Q: The target is a RiboL-PSP-HEPN domain-containing protein from Bacteroidota, possibly just one domain of it. Its sequence is: MDFTHDKFISDSNEFWKLFSIIQKFPPLHNTIKADFKTLLDLTEFHKNDEAKFKMLCRTCIRNLFSLIEADIYYYNLFDSYQDYDDRHKFFDKFKKTFKQICKTWNREKLQEEYFQTKLNDLKEIKDFRDKLTHPKEIKHIIVPTEDIFNKVKKVFNDYDTFISTIMSNFFFSTQLPL

The starting design is a 68-residue minibinder: GPTIEEVEEMIEEVREQIRIYTVLFQRAEAAGDDEEAQASFDEIHELFKELQILLRTLRALKDAEEAQ

Modelled complex:
């Protein structure tokens, strides 16, 4: 859906739908993110318990992409790219989604910087997540190391910085007015 | 016509007004004040129309600058 489409904004019923999405997205995003941060803290706490560390790190990798996929889905309810289909490959959806939303809100420089400098790290962690999803033998299940966990934290922090800047420009706080 | 910087400032002012009225809308809904909630929603809607115009203006100004 194109945010700039006149019918969507001019029709009060269509605007109500847009406004409802704008109000629902931040609480959902913040809830999923808070759960993920708790997983990061638990994983850190259990670094010296090899079995727990490995299991929690794998869980962090899975849940990182659950957060990002939820964000992609919600942005495409609000400001979809042309021919959006939830079945598209993850990085095709990711790139098209954030190109569209950043173009709408004049954040192309932010989007270009993230794609150029951070996206390859995200792709590396996605490869680990894919191996976790389709194991055929025990050797296909990744064995997380502290280096992998540190990269998961970096990838999350980079994404969180990127998405938080975008969200602060689109979505509004429940804080008290003047 | 306005400069890129002037349009960016107008956009931030409109975003702040939308934020204020969104809080007023949420409070009116929580209080069951349907009349105030509707008034706040109508103002938010008008502010979004204004924001849409400003975003289009900003895009046009940036495109014109890049063409030089």
């Amino acid at each position: 859906m194109d945010f700039t489409h006149d019918k969507f904004i001019s029709d009060s019923n269509e605007f109500w739908k847009l406004f409802s999405i704008i109000q629902k997205f931040p609480p959902l995003h913040n809830t999923i993110k808070a759960d993920f941060k708790t997983l990061l803290d638990l994983t850190e706490f259990h670094k010296n318990d090899e079995a727990k560390f490995k299991m929690l790190c794998r869980t962090c990798i899975r849940n990182l992409f659950s957060l990002i996929e939820a964000d992609i889905y919600y942005y495409n309810l609000f400001d979809s790219y042309q021919d959006y289909d939830d079945r598209h490959k993850f990085f095709d959806k990711f790139k098209k989604t954030f190109k569209q939303i950043c173009k709408t809100w004049n954040r192309e420089k932010l989007q270009e910087e993230y794609f150029q400098t951070k996206l390859n790290d995200l792709k590396e962690i996605k490869d680990f997540r894919d191996k976790l999803t389709h194991p055929k033998e025990i050797k296909h299940i990744i064995v997380p190391t502290e280096d992998i966990f540190n990269k998961v934290k970096k990838v999350f922090n980079d994404y969180d910085t990127f998405i938080s800047t975008i969200m602060s420009n689109f979505f509004f706080s429940t804080q008290l007015p003047l | 016509g306005p400069t890129i910087e002037e349009v960016e400032e107008m956009i931030e002012e409109v975003r702040e007004q939308i934020r204020i009225y969104t809080v007023l809308f949420q409070r009116a809904e929580a209080a069951g004040d349907d009349e105030e909630a509707q008034a706040s929603f109508d103002e938010i809607h008008e502010l979004f129309k204004e924001l849409q115009i400003l975003l289009r203006t900003l895009r046009a100004l940036k495109d014109a600058e890049e063409a030089q």

Where does it sit on the target?

A: Two binder helices cover a largely hydrophobic site that includes the target's Phe15, Trp16, Phe19 and Trp105, with polar Asn106, Arg107 and Glu108 alongside. All structures and binding effects here are computed predictions, not measurements.

Q: Each candidate is compared with the best design so far, the parent sequence. Binder Leu55 rests against target Trp105. Would L55R be expected to raise or lower binding?

A: Lower it, most likely. No reliable bound arrangement emerges, so the new contacts are unknown. A charged side chain is probably a poor replacement for leucine against this aromatic ring.

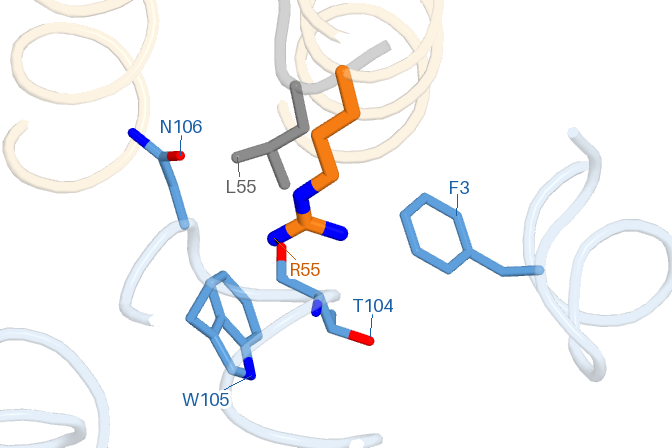
L55R near target Phe3, Thr104, Trp105 and Asn106, with the old side chain gray, the new one orange and target residues blue. These views use one predicted model apiece and draw its polar contacts as dashes; the description keeps to bonds found in a majority of the models.

Q: Binder Phe41 touches target Phe15, Trp16 and Phe19. Explain what F41Y does to binding.

A: It leaves predicted binding about the same, so the parent sequence stays. Tyrosine keeps those partners, suggesting that the ring does the work and the hydroxyl adds little.

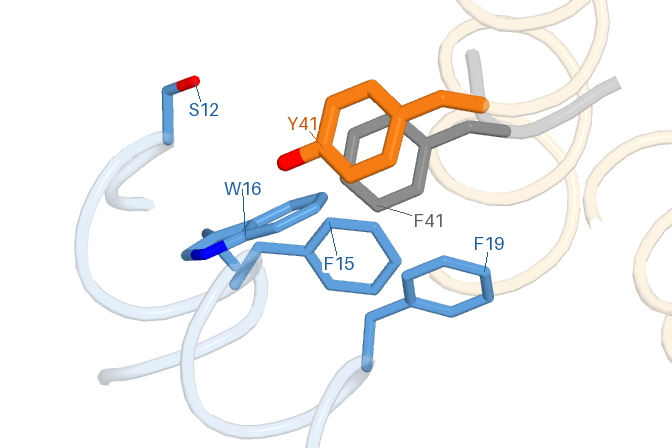
F41Y beside target Ser12, Phe15, Trp16 and Phe19.

Q: Binder His45 hydrogen-bonds to the backbone of target Ile9 and touches Ile9, Ser12 and Phe15. Binder Gln52 also meets Ile9. What consequence do H45A and Q52R have together?

A: Predicted binding becomes weaker, and the binder's placement is uncertain. Alanine may leave a gap, or arginine may fit poorly, but the two effects cannot be separated.

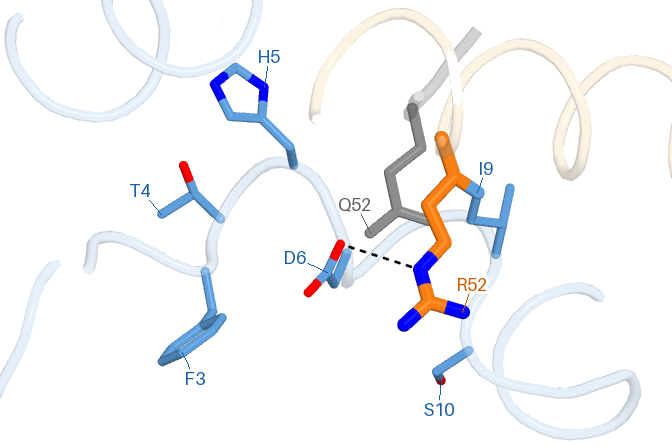
Q52R near target Phe3, Thr4, His5, Asp6, Ile9 and Ser10.

Q: Binder Phe25 lies against target Trp16 and Phe19, while binder Arg27 grazes target Leu176. With F25Q and R27M, does the binder become less sticky?

A: Yes, it is predicted to be less sticky, with no dependable docking. Lost aromatic packing is a plausible cause, though the methionine could also contribute.

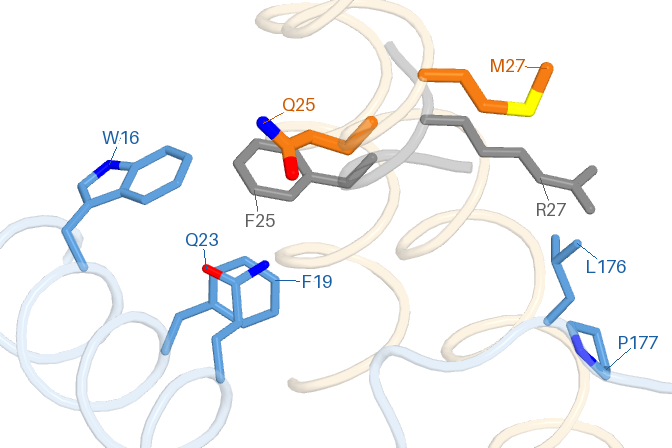
F25Q and R27M with target Trp16, Phe19, Gln23, Leu176 and Pro177.

Q: Binder Ile18 has no steady partner, while binder Phe48 nestles among target Phe3, Phe15 and Ile22. Would I18Y with F48T raise or lower binding?

A: Lower it, according to the prediction, which gives no trustworthy complex. Threonine may be too small and polar for that hydrophobic patch, or the bulky tyrosine may crowd its neighbours.

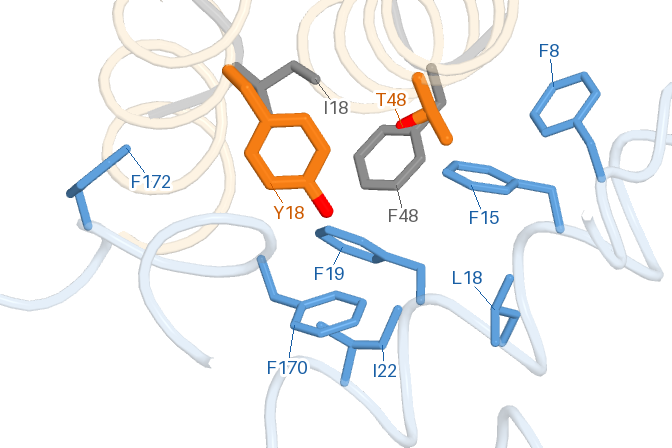
F48T and I18Y among target Phe8, Phe15, Leu18, Phe19, Ile22, Phe170 and Phe172.

Q: Binder Arg27 only brushes target Leu176. Explain what R27Q does.

A: It leaves computed binding essentially unchanged and is not kept. Glutamine finds no lasting contact, so this position seems peripheral.

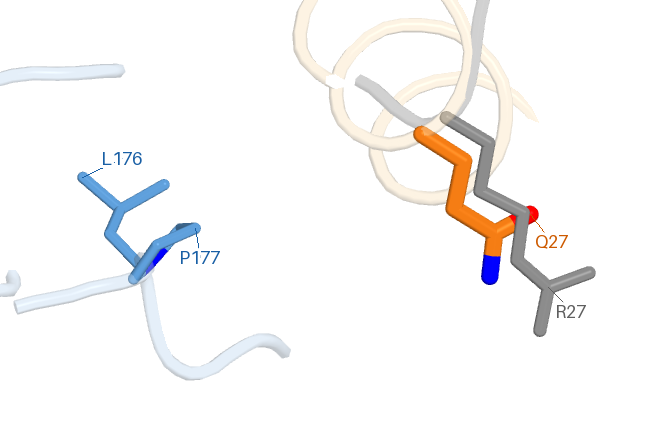
R27Q near target Leu176 and Pro177.

Q: Binder Arg15 touches and hydrogen-bonds to target Asn169, and lies close to target Arg107. What consequence does R15L have?

A: Predicted binding becomes stronger, and this candidate becomes the parent sequence. Leucine settles against target Trp105 and Phe170, while binder Gln52 and the Leu55 backbone gain hydrogen bonds to target Asp6 and Asn106, respectively. Removing repulsion between positive charges and adding hydrophobic packing probably outweigh the lost bond to Asn169.

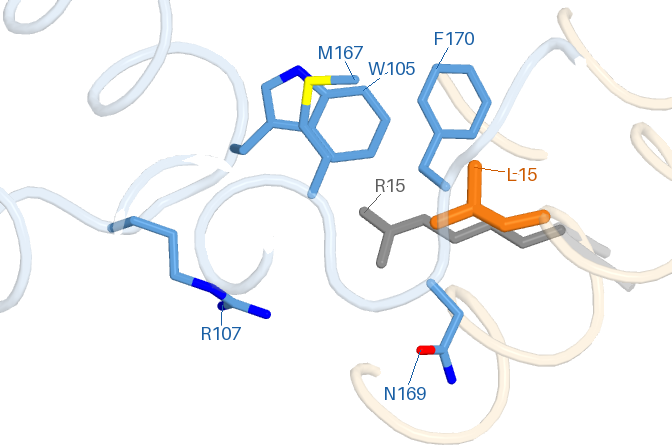
R15L among target Trp105, Arg107, Met167, Asn169 and Phe170.

Q: Binder Arg56 now forms a salt bridge with target Asp6. Does R56F make the binder less sticky?

A: No, it is modelled as about equally sticky, so arginine stays. Phenylalanine leans on target His5, perhaps making up for the lost charge pair.

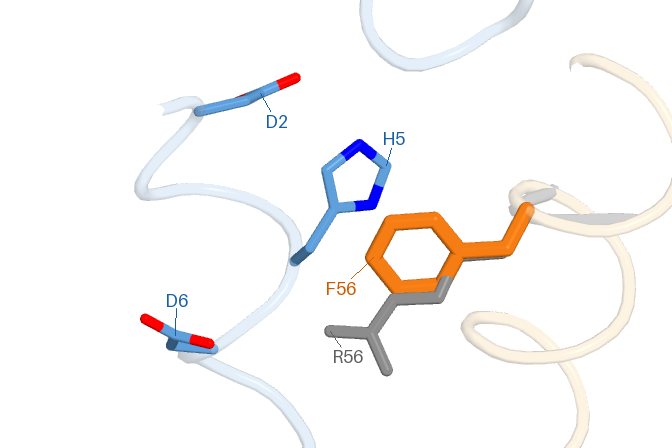
R56F near target Asp2, His5 and Asp6.

Q: Binder Phe41 sits against target Phe15, Trp16 and Phe19. Would F41M be expected to raise or lower binding?

A: Lower it, most likely. Methionine reaches only Trp16. Since tyrosine is tolerated, this aromatic cluster appears to favor a broad, rigid ring over a flexible hydrophobic chain.

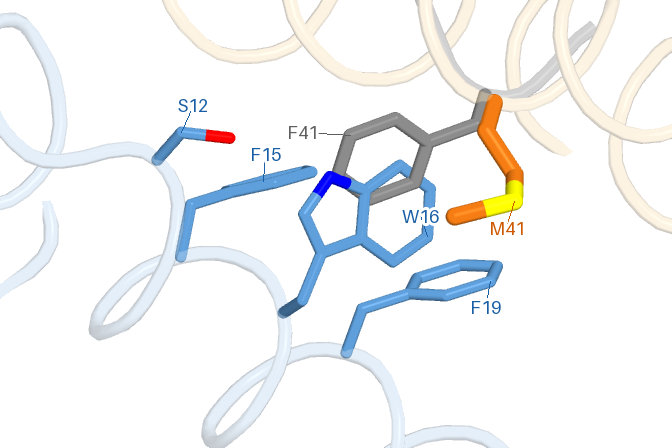
F41M beside target Ser12, Phe15, Trp16 and Phe19.

Q: Binder Arg59 forms a salt bridge with target Glu108, touches target Asn106, and hydrogen-bonds to both Asn106 and the target's Lys103 backbone. Explain what R59Q does.

A: It greatly impairs predicted binding. Glutamine merely skims target Met1, and binder Leu55 and Lys62 lose their hydrogen bonds to Asn106. A shorter, neutral side chain probably cannot replace the attraction to negatively charged Glu108.

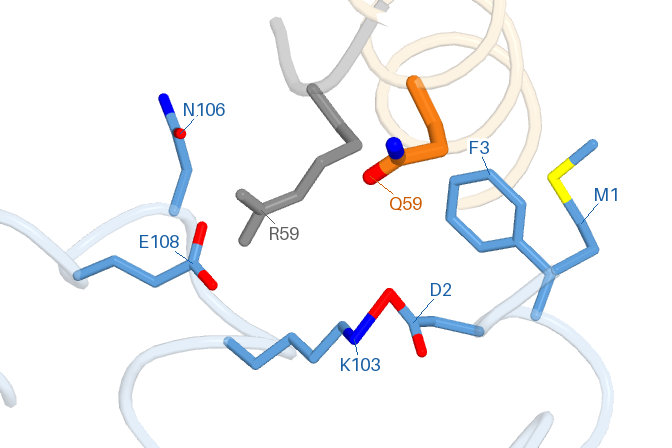
R59Q with target Met1, Asp2, Phe3, Lys103, Asn106 and Glu108.

Q: Binder Phe48 contacts target Phe15, Ile22 and Phe172. Binder Leu55 touches target Trp105, and its backbone hydrogen-bonds to target Asn106. What follows from F48E with L55I?

A: Predicted binding becomes far weaker, and the binder cannot be placed reliably. Burying a negative charge among hydrophobic residues is probably costly, although isoleucine's different branching could also disturb the helix or its packing.

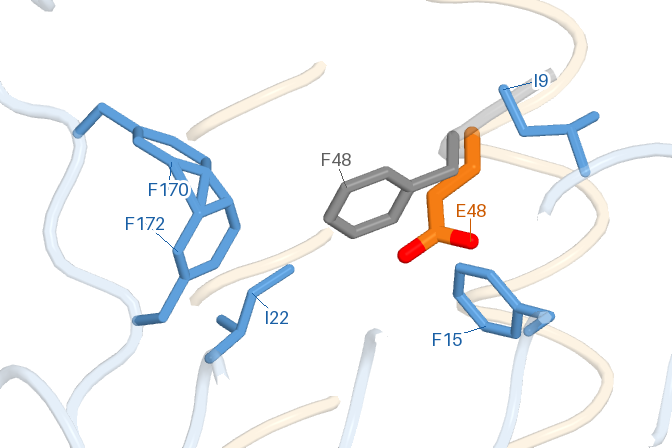
F48E, overlaid on the parent's pose, among target Ile9, Phe15, Ile22, Phe170 and Phe172.

Q: Binder His45 hydrogen-bonds to the target's Ile9 backbone and touches its Ser12 and Phe15. Is the binder less sticky with H45N?

A: Yes, less sticky in the prediction. Asparagine retains only the Phe15 contact. Although it can form hydrogen bonds, it seems too small to cover the surface that the ring does.

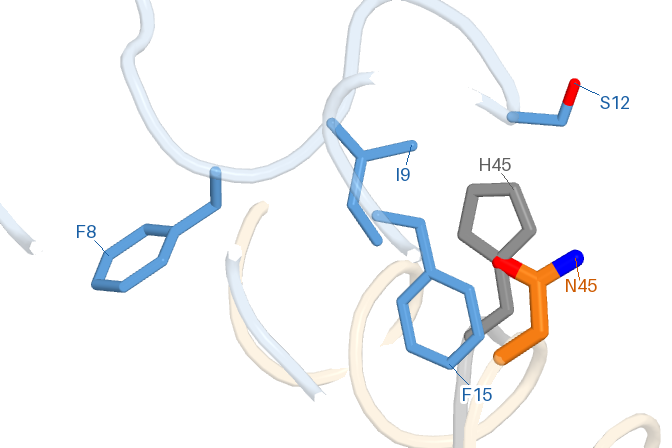
H45N near target Phe8, Ile9, Ser12 and Phe15.

Q: Binder Phe48 lies among target Phe15, Ile22 and Phe172. Would F48Y be expected to raise or lower binding?

A: Neither; predicted binding is about unchanged, and phenylalanine stays. Tyrosine meets target Phe3 and Phe15, suggesting that an aromatic ring can change partners here and still fill the space.

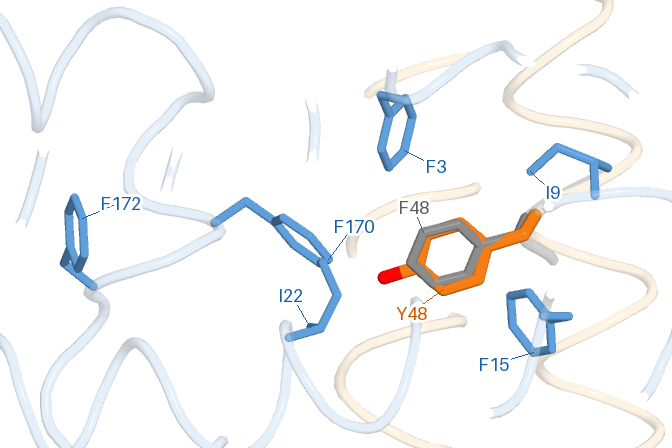
F48Y among target Phe3, Ile9, Phe15, Ile22, Phe170 and Phe172.

Q: Binder Glu9 makes no steady target contact, and binder His45 still engages the target's Ile9 backbone, Ser12 and Phe15. Explain what E9G with H45F does.

A: The pair enhances predicted binding, and both enter the parent sequence. Phenylalanine spreads across target Ser10, Asp11, Ser12 and Phe15, while binder Gln52 now hydrogen-bonds to the Ile9 backbone. Glycine has no steady partner. Broader ring packing is a plausible explanation, but neither substitution is tested alone.

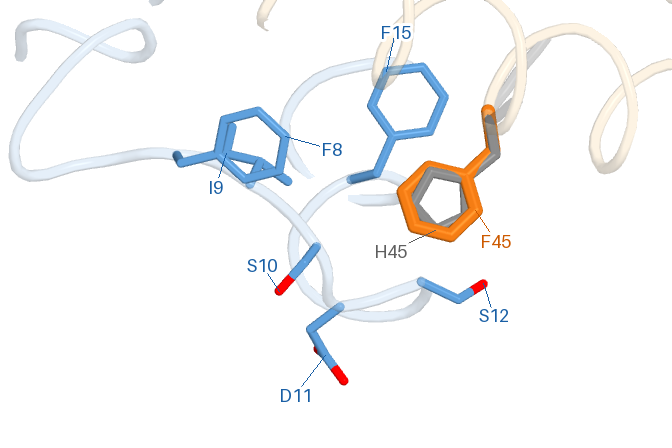
H45F beside target Phe8, Ile9, Ser10, Asp11, Ser12 and Phe15.

Q: Binder Leu58 rests on target Asn106. What consequence does L58V have?

A: Computed binding becomes stronger, so valine is carried forward. It still touches Asn106. Elsewhere, binder Glu8 gains a hydrogen bond to Asn106, binder Glu12 forms a salt bridge with target Arg107, and binder Thr22 regains target Phe19, though binder Leu15 loses target Trp105. The smaller side chain may let the helices settle differently; its own contact does not explain the gain.

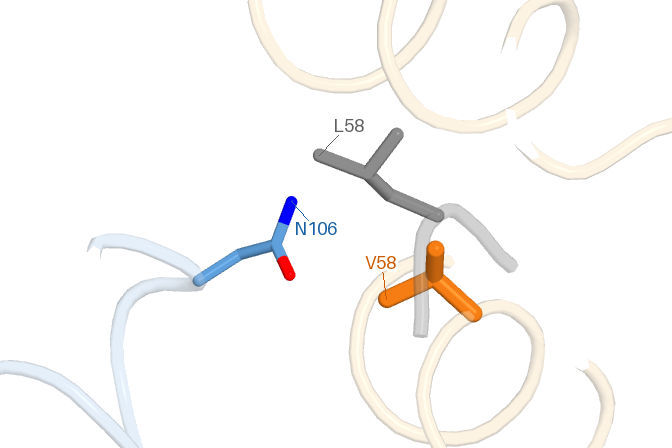
L58V next to target Asn106.

Q: Binder Glu16 hardly reaches target Asn169. Does E16R make the binder less sticky?

A: No, it is predicted to be about as sticky, and the parent sequence stands. Arginine touches target Pro177, but that loop contact apparently adds little.

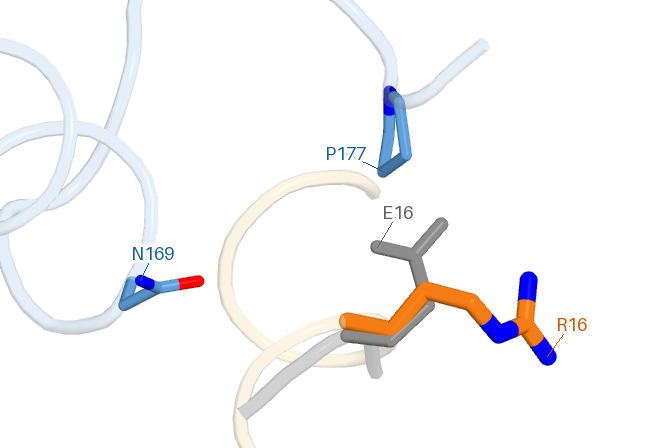
E16R near target Asn169 and Pro177.

Q: Binder Glu16 still grazes target Asn169, and binder Arg59 pairs with target Glu108. Would E16R with R59K raise or lower binding?

A: Neither; modelled binding stays about the same, and the pair is not adopted. Neither new residue holds a steady contact. Given the glutamine result, positive charge at binder position 59 may matter more than a fixed salt bridge, though the parent sequences differ and E16R is also present.

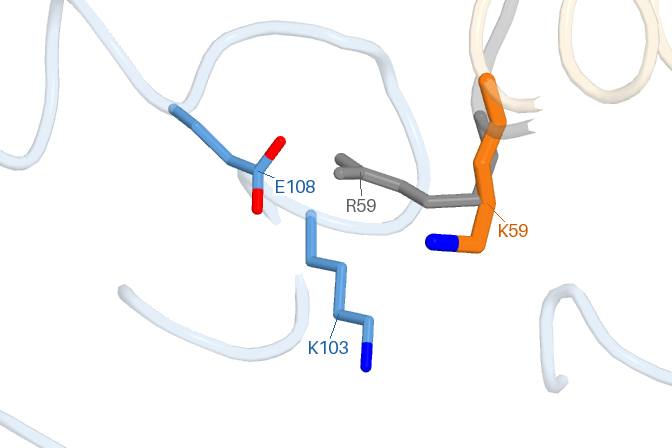
R59K near target Lys103 and Glu108.

Q: Which design is best overall?

A: The candidate carrying E9G, R15L, H45F and L58V. It is predicted to bind far better than the start, with a confidently modelled interface. Its sequence is: GPTIEEVEGMIEEVLEQIRIYTVLFQRAEAAGDDEEAQASFDEIFELFKELQILLRTVRALKDAEEAQ

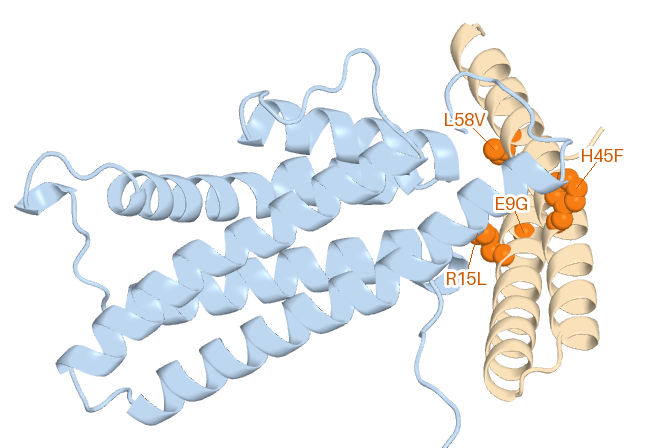
The final complex, with the target pale blue, the binder pale orange and side chains that differ from the start as orange spheres.

Q: What does this target want from a binder?

A: The predictions favor an aromatic core. Binder Phe25 and Phe41 cover target Trp16 and Phe19, while binder Phe41, Phe45 and Phe48 gather around target Phe15. Tyrosine is tolerated at binder positions 41 and 48. Beside this core, binder Leu51 and Leu55 cover target Trp105.

Around the target's Asn106, Arg107 and Glu108, the predictions favor a binder with leucine over arginine at 15, valine over leucine at 58, and a positive side chain at 59. Binder positions 16 and 27 appear more forgiving.

They disfavor methionine at 41, asparagine at 45, arginine at 55 and especially glutamine at 59. Replacing the rings at 25 or 48 with polar or charged side chains also looks best avoided, although that evidence comes only from paired substitutions.